# Fitting a minibinder to a DUF3052 domain-containing protein

A phenylalanine sits on a helix of the target, a bacterial DUF3052 domain-containing protein, near a hydrophobic strand and loops rich in aspartate and glutamate. A helical minibinder of 91 residues is modelled against this surface.

The target sequence is: MAGYSGTPLAKKLGIKNGFKVLIVNQPDHYFDLFDNFPEVEEGDEHEVLDFIHFFTTGKDELEEQLRFLKERMKKDGMLWVSWPKKASRIPTTVDENLVRSMALQNGLVDVKVCAVDDVWSGLKLVYRVKDR

The starting binder is: RTERERARELGLSSTEMFKLRSLVRRLMRGVYSDPEIRKMPPEEAIERVVEWAERNGMTGAEAARDPSLRRRAERLGPQVAKVVIEYLESQ

All structures and binding outcomes here are computed predictions, not laboratory measurements. Each round makes one edit to the incumbent, the best design so far, and compares the variant with it.

## 1. Ser14 to Gly

Would changing the binder's Ser14 to Gly tighten or loosen its grip on the target?

Loosen it greatly, the prediction says. Ser14, in the binder's second helix, rests against target Glu41, whereas the glycine variant cannot be placed reliably on the target. Glycine removes the side chain and makes the backbone more flexible, so it may cost both the contact and some helix stability.

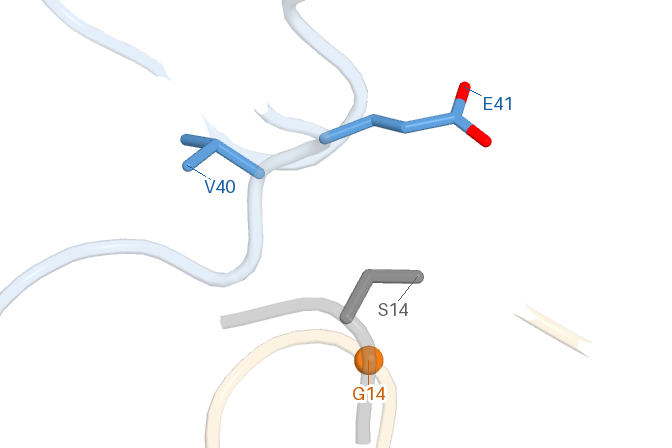
Binder Ser14 to Gly, overlaid on the incumbent's pose, with the old side chain in gray, the new residue in orange and target Val40 and Glu41 in blue. The close-ups each come from a single predicted structure, whose polar contacts are dashed; only those that persist from model to model count as bonds in the text.

## 2. Ser22 to His

Would you keep the Ser22 to His variant or drop it?

Drop it; predicted binding suffers. Ser22, in the second helix, touches target Phe31. Histidine reaches further, lying against target Gln26, Asp28 and Phe31 and hydrogen bonding to Gln26 and the Asp28 backbone. However, the binder shifts, and its Leu76 loses contact with target Phe31. In this design, accommodating the ring seems to cost more than the new contacts repay.

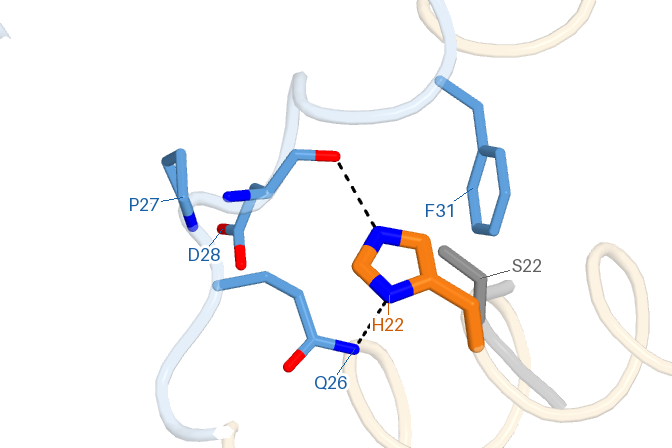
Binder Ser22 to His, with target Gln26, Pro27, Asp28 and Phe31.

## 3. Phe18 to Leu

Does Phe18 to Leu make this a better binder?

No, it is predicted to be a far worse one. From the second helix, Phe18 nestles among target Val21, Ile23, Phe31, Phe37, Val40 and Glu42. With leucine, no dependable binding arrangement emerges. Leucine is also hydrophobic, but it is smaller and lacks a flat ring, so it probably covers this largely nonpolar patch poorly.

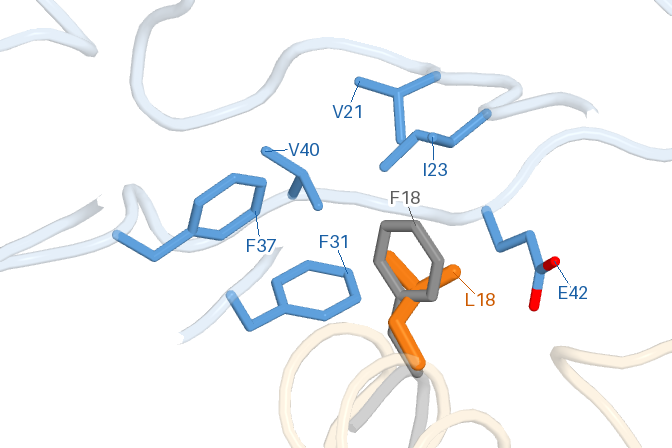
Binder Phe18 to Leu, with target Val21, Ile23, Phe31, Phe37, Val40 and Glu42.

## 4. Lys19 to Met

How does Lys19 to Met alter the way the binder recognises the target?

Predicted recognition worsens sharply. Lys19, also in the second helix, lies against target Phe31, while the methionine variant's placement is uncertain. Methionine might seem a fair substitute for lysine's hydrocarbon stem. The result suggests that the charged tip matters too, plausibly because the surrounding target surface is acidic.

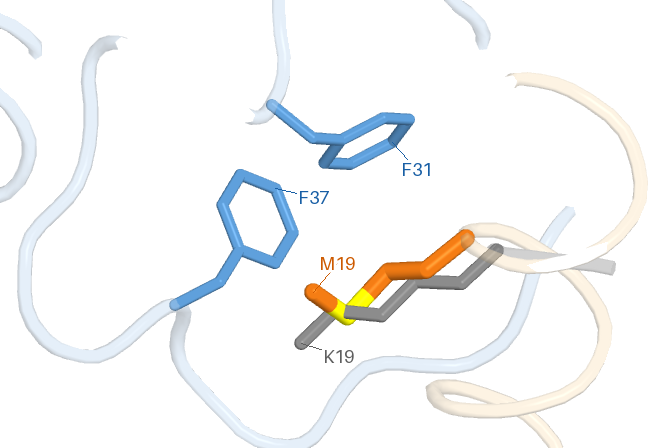
Binder Lys19 to Met, with target Phe31 and Phe37.

## 5. Arg75 to Glu

What happens to affinity for the target when the binder's Arg75 is changed to Glu?

Predicted affinity falls steeply. Arg75, in the sixth helix, only grazes target Asp32, yet the glutamate variant has no convincing bound position. So faint a contact does not explain so large a loss. Reversing the charge may turn a longer-range attraction to the acidic site into repulsion.

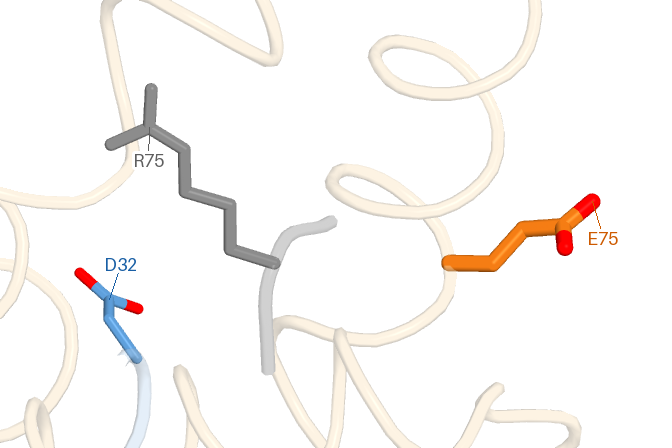
Binder Arg75 to Glu, overlaid on the incumbent's pose, with target Asp32.

## 6. Lys19 to His

Would Lys19 to His tighten or loosen the grip on the target?

Loosen it by a wide margin, as modelled. Where lysine leans on target Phe31, histidine leaves the whole complex in doubt. Its ring could in principle stack against phenylalanine, but histidine is shorter and mostly uncharged at neutral pH. As with methionine, the likely shortfall is lysine's combination of reach and positive charge.

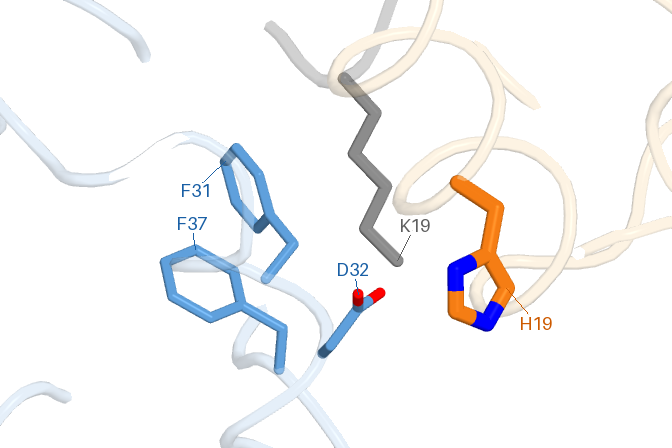
Binder Lys19 to His, overlaid on the incumbent's pose, with target Phe31, Asp32 and Phe37.

## 7. Pro35 to Arg

Would you keep the Pro35 to Arg variant or drop it?

Keep it; predicted binding improves. Pro35, in the third helix, hardly reaches target Glu45, whereas arginine forms a salt bridge with it. The long, positive side chain is the likely source of the gain, though removing a proline may also steady the helix. This variant becomes the incumbent.

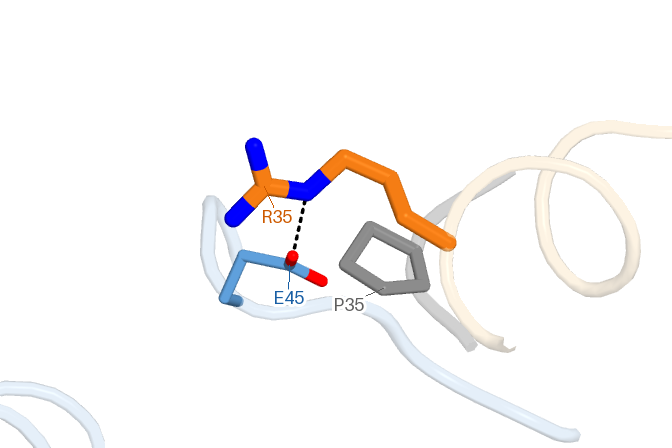
Binder Pro35 to Arg, with target Glu45.

## 8. Arg26 to Ile

Does Arg26 to Ile make this a better binder?

Yes, it is predicted to. At this position in the second helix, both side chains sit against target Asp28, so the contacts do not explain the gain. The arginine makes no salt bridge there, and a compact isoleucine may supply similar packing with less flexibility to give up. Ile26 joins Arg35 in the incumbent.

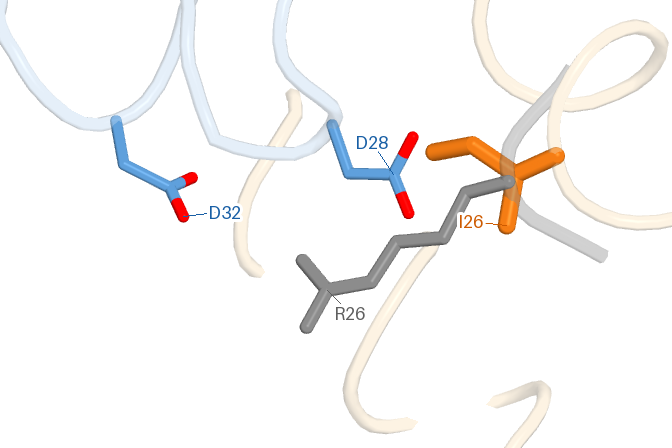
Binder Arg26 to Ile, with target Asp28 and Asp32.

## 9. Ser14 to Asp

How does Ser14 to Asp alter the binder's recognition of the target?

Recognition is expected to worsen. In the current incumbent, Ser14 makes a backbone hydrogen bond to target Glu39. Aspartate instead puts a negative charge close to target Glu41. The binder's Thr15 gains a hydrogen bond to target Glu39, but repulsion between the carboxylates probably outweighs it.

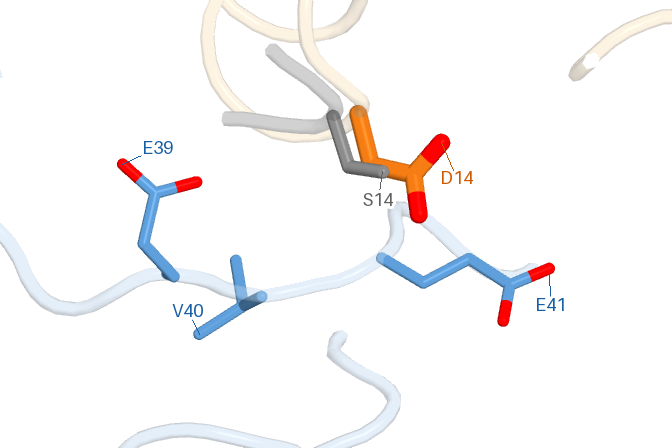
Binder Ser14 to Asp, with target Glu39, Val40 and Glu41.

## 10. Arg29 to Lys

What happens to affinity when the binder's Arg29 is changed to Lys?

Computed affinity holds roughly steady. Arg29, in the loop after the second helix, forms a salt bridge with target Asp28, and lysine preserves it. The positive charge appears to matter more than the group that carries it. With no clear gain, the incumbent keeps Arg29.

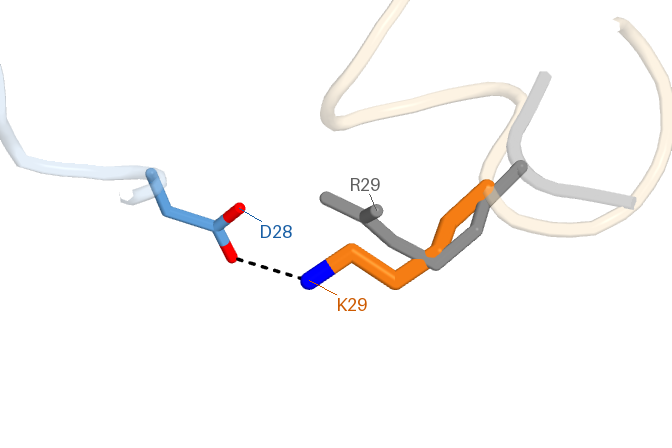
Binder Arg29 to Lys, with target Asp28.

## 11. Lys19 to Gly

Would Lys19 to Gly tighten or loosen the binder's hold?

Loosen it severely, by prediction. Glycine gives up the contact with target Phe31 and finds no lasting replacement. The binder's Ser13, Ser14 and Thr15 also lose their hydrogen bonds to target Glu39, perhaps because glycine unsettles the start of the helix. Methionine and histidine fare badly too, so flexibility alone is unlikely to explain the preference for lysine.

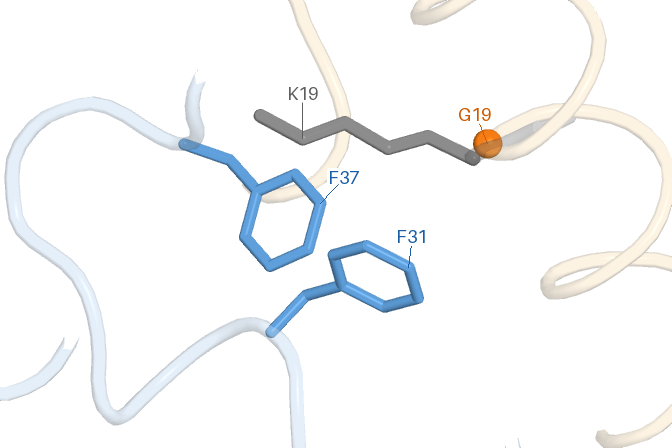
Binder Lys19 to Gly, with target Phe31 and Phe37.

## 12. Arg29 to Glu

Would you keep the Arg29 to Glu variant or drop it?

Drop it; modelled binding weakens. The salt bridge from this binder loop to target Asp28 disappears, and glutamate makes no consistent contact with the target. Set beside the tolerance for lysine, this supports the inference that the position contributes through its positive charge.

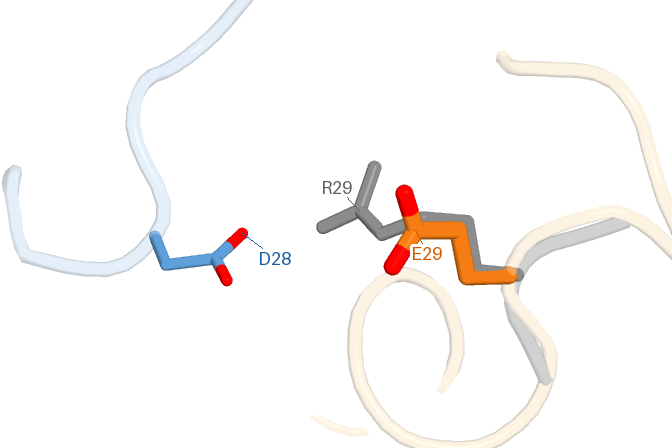
Binder Arg29 to Glu, with target Asp28.

## 13. Ser13 to His

Does Ser13 to His make this a better binder?

No, the prediction is for a worse one. Ser13, in the loop leading into the second helix, hydrogen bonds to target Glu39. Histidine keeps that bond and presses against the same residue, while binder Ser14 gains hydrogen bonds to target Glu39 and the Val40 backbone. These contacts do not account for the loss. Serine often caps the start of a helix, and histidine may do that less well.

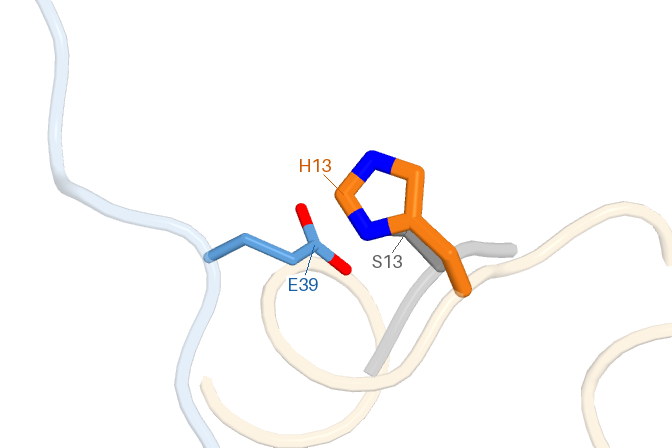
Binder Ser13 to His, with target Glu39.

## 14. Ser13 to Met

How does Ser13 to Met alter the way the binder recognises the target?

Modelled recognition worsens. Methionine's side chain cannot donate the hydrogen bond that serine gives target Glu39, and it merely brushes that residue. Together with the histidine result, this suggests that a small polar side chain suits the entrance to the helix.

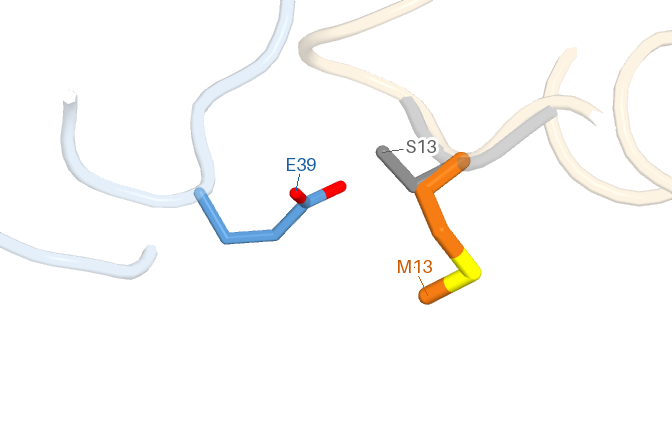
Binder Ser13 to Met, with target Glu39.

## 15. Phe18 to Tyr

What happens to affinity when the binder's Phe18 is changed to Tyr?

Predicted affinity falls. Tyrosine retains the ring's contacts with target Val21, Ile23, Phe31, Val40 and Glu42, and adds a hydrogen bond to the Ile23 backbone. Placing a hydroxyl in this mostly hydrophobic patch means stripping water from it, which may cost more than the bond returns.

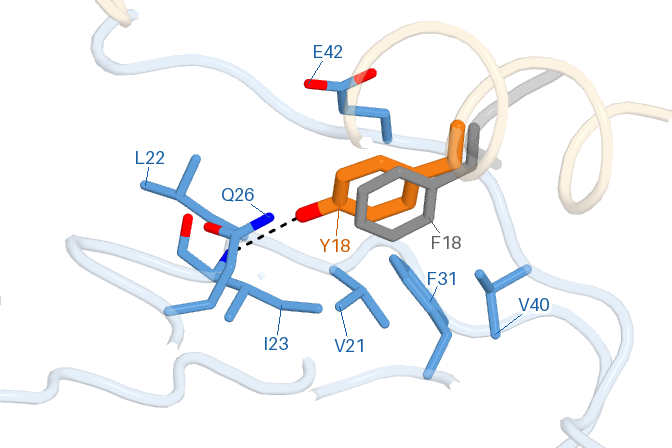
Binder Phe18 to Tyr, with target residues including Val21, Ile23, Phe31, Val40 and Glu42.

## 16. Phe18 to Ile

Would Phe18 to Ile tighten or loosen the grip on the target?

It is expected to loosen it. Isoleucine touches target Phe31, Val40, Glu41 and Glu42 but no longer reaches Val21 and Ile23 on the target's strand. Binder Arg35 also stops lying against target Glu45. The leucine, tyrosine and isoleucine results together imply that this patch prefers a full-sized, wholly nonpolar ring.

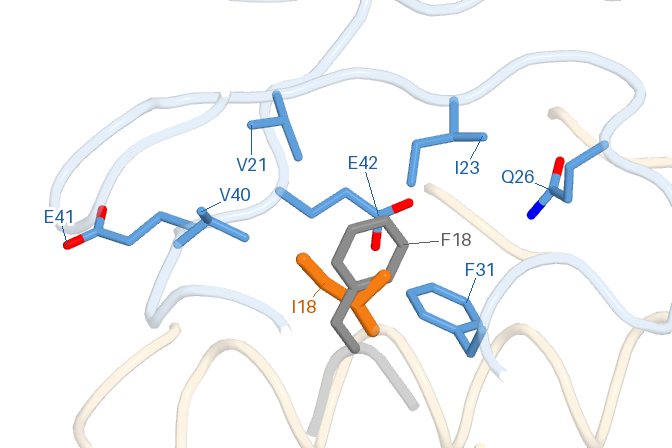
Binder Phe18 to Ile, with target residues including Val21, Ile23, Phe31, Val40, Glu41 and Glu42.

## 17. Ser22 to His

On the current incumbent, would you keep the Ser22 to His variant or drop it?

Keep it; predicted binding improves. Here Ser22 hydrogen bonds to target Gln26 and touches Phe31. Histidine does both, settles against target Gln26 and Asp28, and hydrogen bonds to the Asp28 backbone. Binder Arg25 and Arg38 also gain hydrogen bonds to the target backbone, at Gln26 and Ile23 respectively.

The histidine's own contacts match those in round 2, but this time binder Leu76 stays on target Phe31. Ile26, a helical turn away in the binder, may leave more room for the ring, although its influence cannot be separated from that of Arg35. His22 is carried forward.

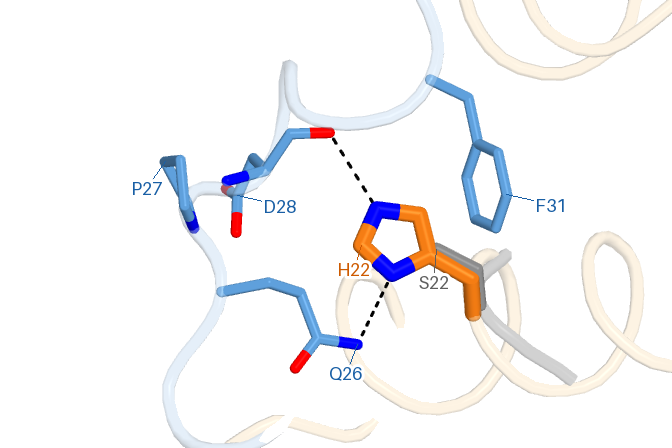
Binder Ser22 to His, with target Gln26, Pro27, Asp28 and Phe31.

## 18. Arg72 to Lys

Does Arg72 to Lys make this a better binder?

No, it is predicted to be about the same. Arg72, in the sixth helix, only skims target Asp28, and lysine makes no persistent contact. Binder Arg38 picks up a contact with target Glu42, without evident benefit. An edit that preserves charge at the rim of the interface plausibly changes little, and Arg72 stays.

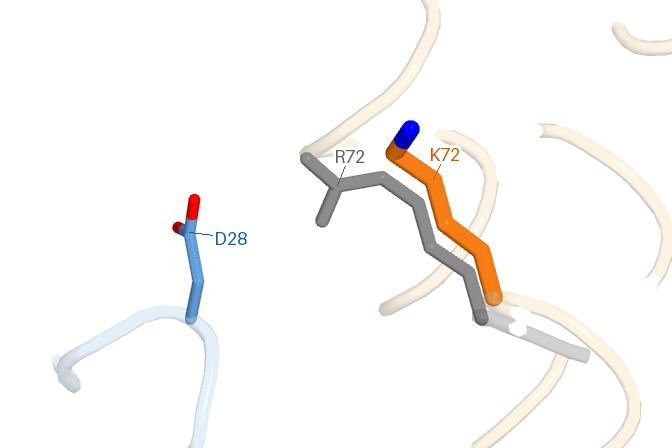
Binder Arg72 to Lys, with target Asp28.

## What this target wants from a binder

The best design overall is the variant from round 17, combining Pro35 to Arg, Arg26 to Ile and Ser22 to His. It is predicted to bind far better than the starting design, and its interface is modelled with confidence.

Its sequence is: RTERERARELGLSSTEMFKLRHLVRILMRGVYSDREIRKMPPEEAIERVVEWAERNGMTGAEAARDPSLRRRAERLGPQVAKVVIEYLESQ

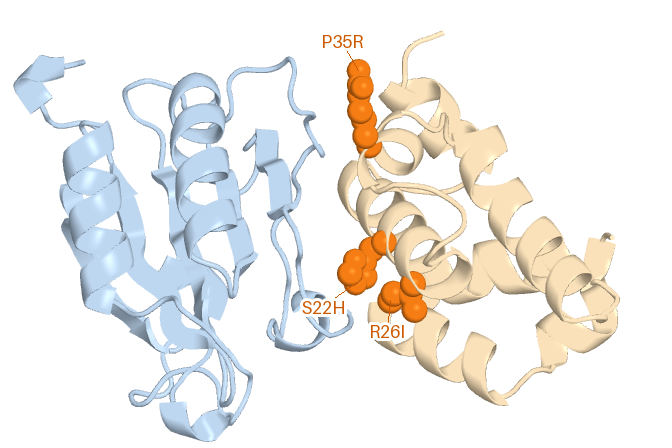
The whole final complex, with the target in pale blue, the binder in pale orange and the side chains that differ from the start as orange spheres.

The predictions favor an interface built around the binder's second helix. Phe18 covers the hydrophobic patch formed by target Val21, Ile23, Phe31 and Val40, while binder Lys19, His22 and Leu76 gather around target Phe31. Position 19 appears to need both length and positive charge. Isoleucine is preferred to arginine at position 26, and histidine helps at 22 in the design that already has Ile26 and Arg35. At the start of the helix, small polar serines at 13 and 14 join Thr15 against the target loop running from Pro38 to Glu41.

Around that core, the predictions favor positive side chains that reach the target's carboxylates. Binder Arg4 pairs with target Glu41, Arg21 with target Glu42, Arg25 and Arg29 with target Asp28, and Arg35 and Arg38 with target Glu45. Among these binder positions, only 29 and 35 are tested by edits, and lysine serves about as well as arginine at 29.

The predictions argue against acidic residues at binder positions 14, 29 and 75, glycine at 14 or 19, methionine or histidine at 13 or 19, and aliphatic or hydroxyl-bearing substitutes for Phe18. They favor new hydrogen bonds only where the side chain also suits its surroundings and the rest of the interface stays seated.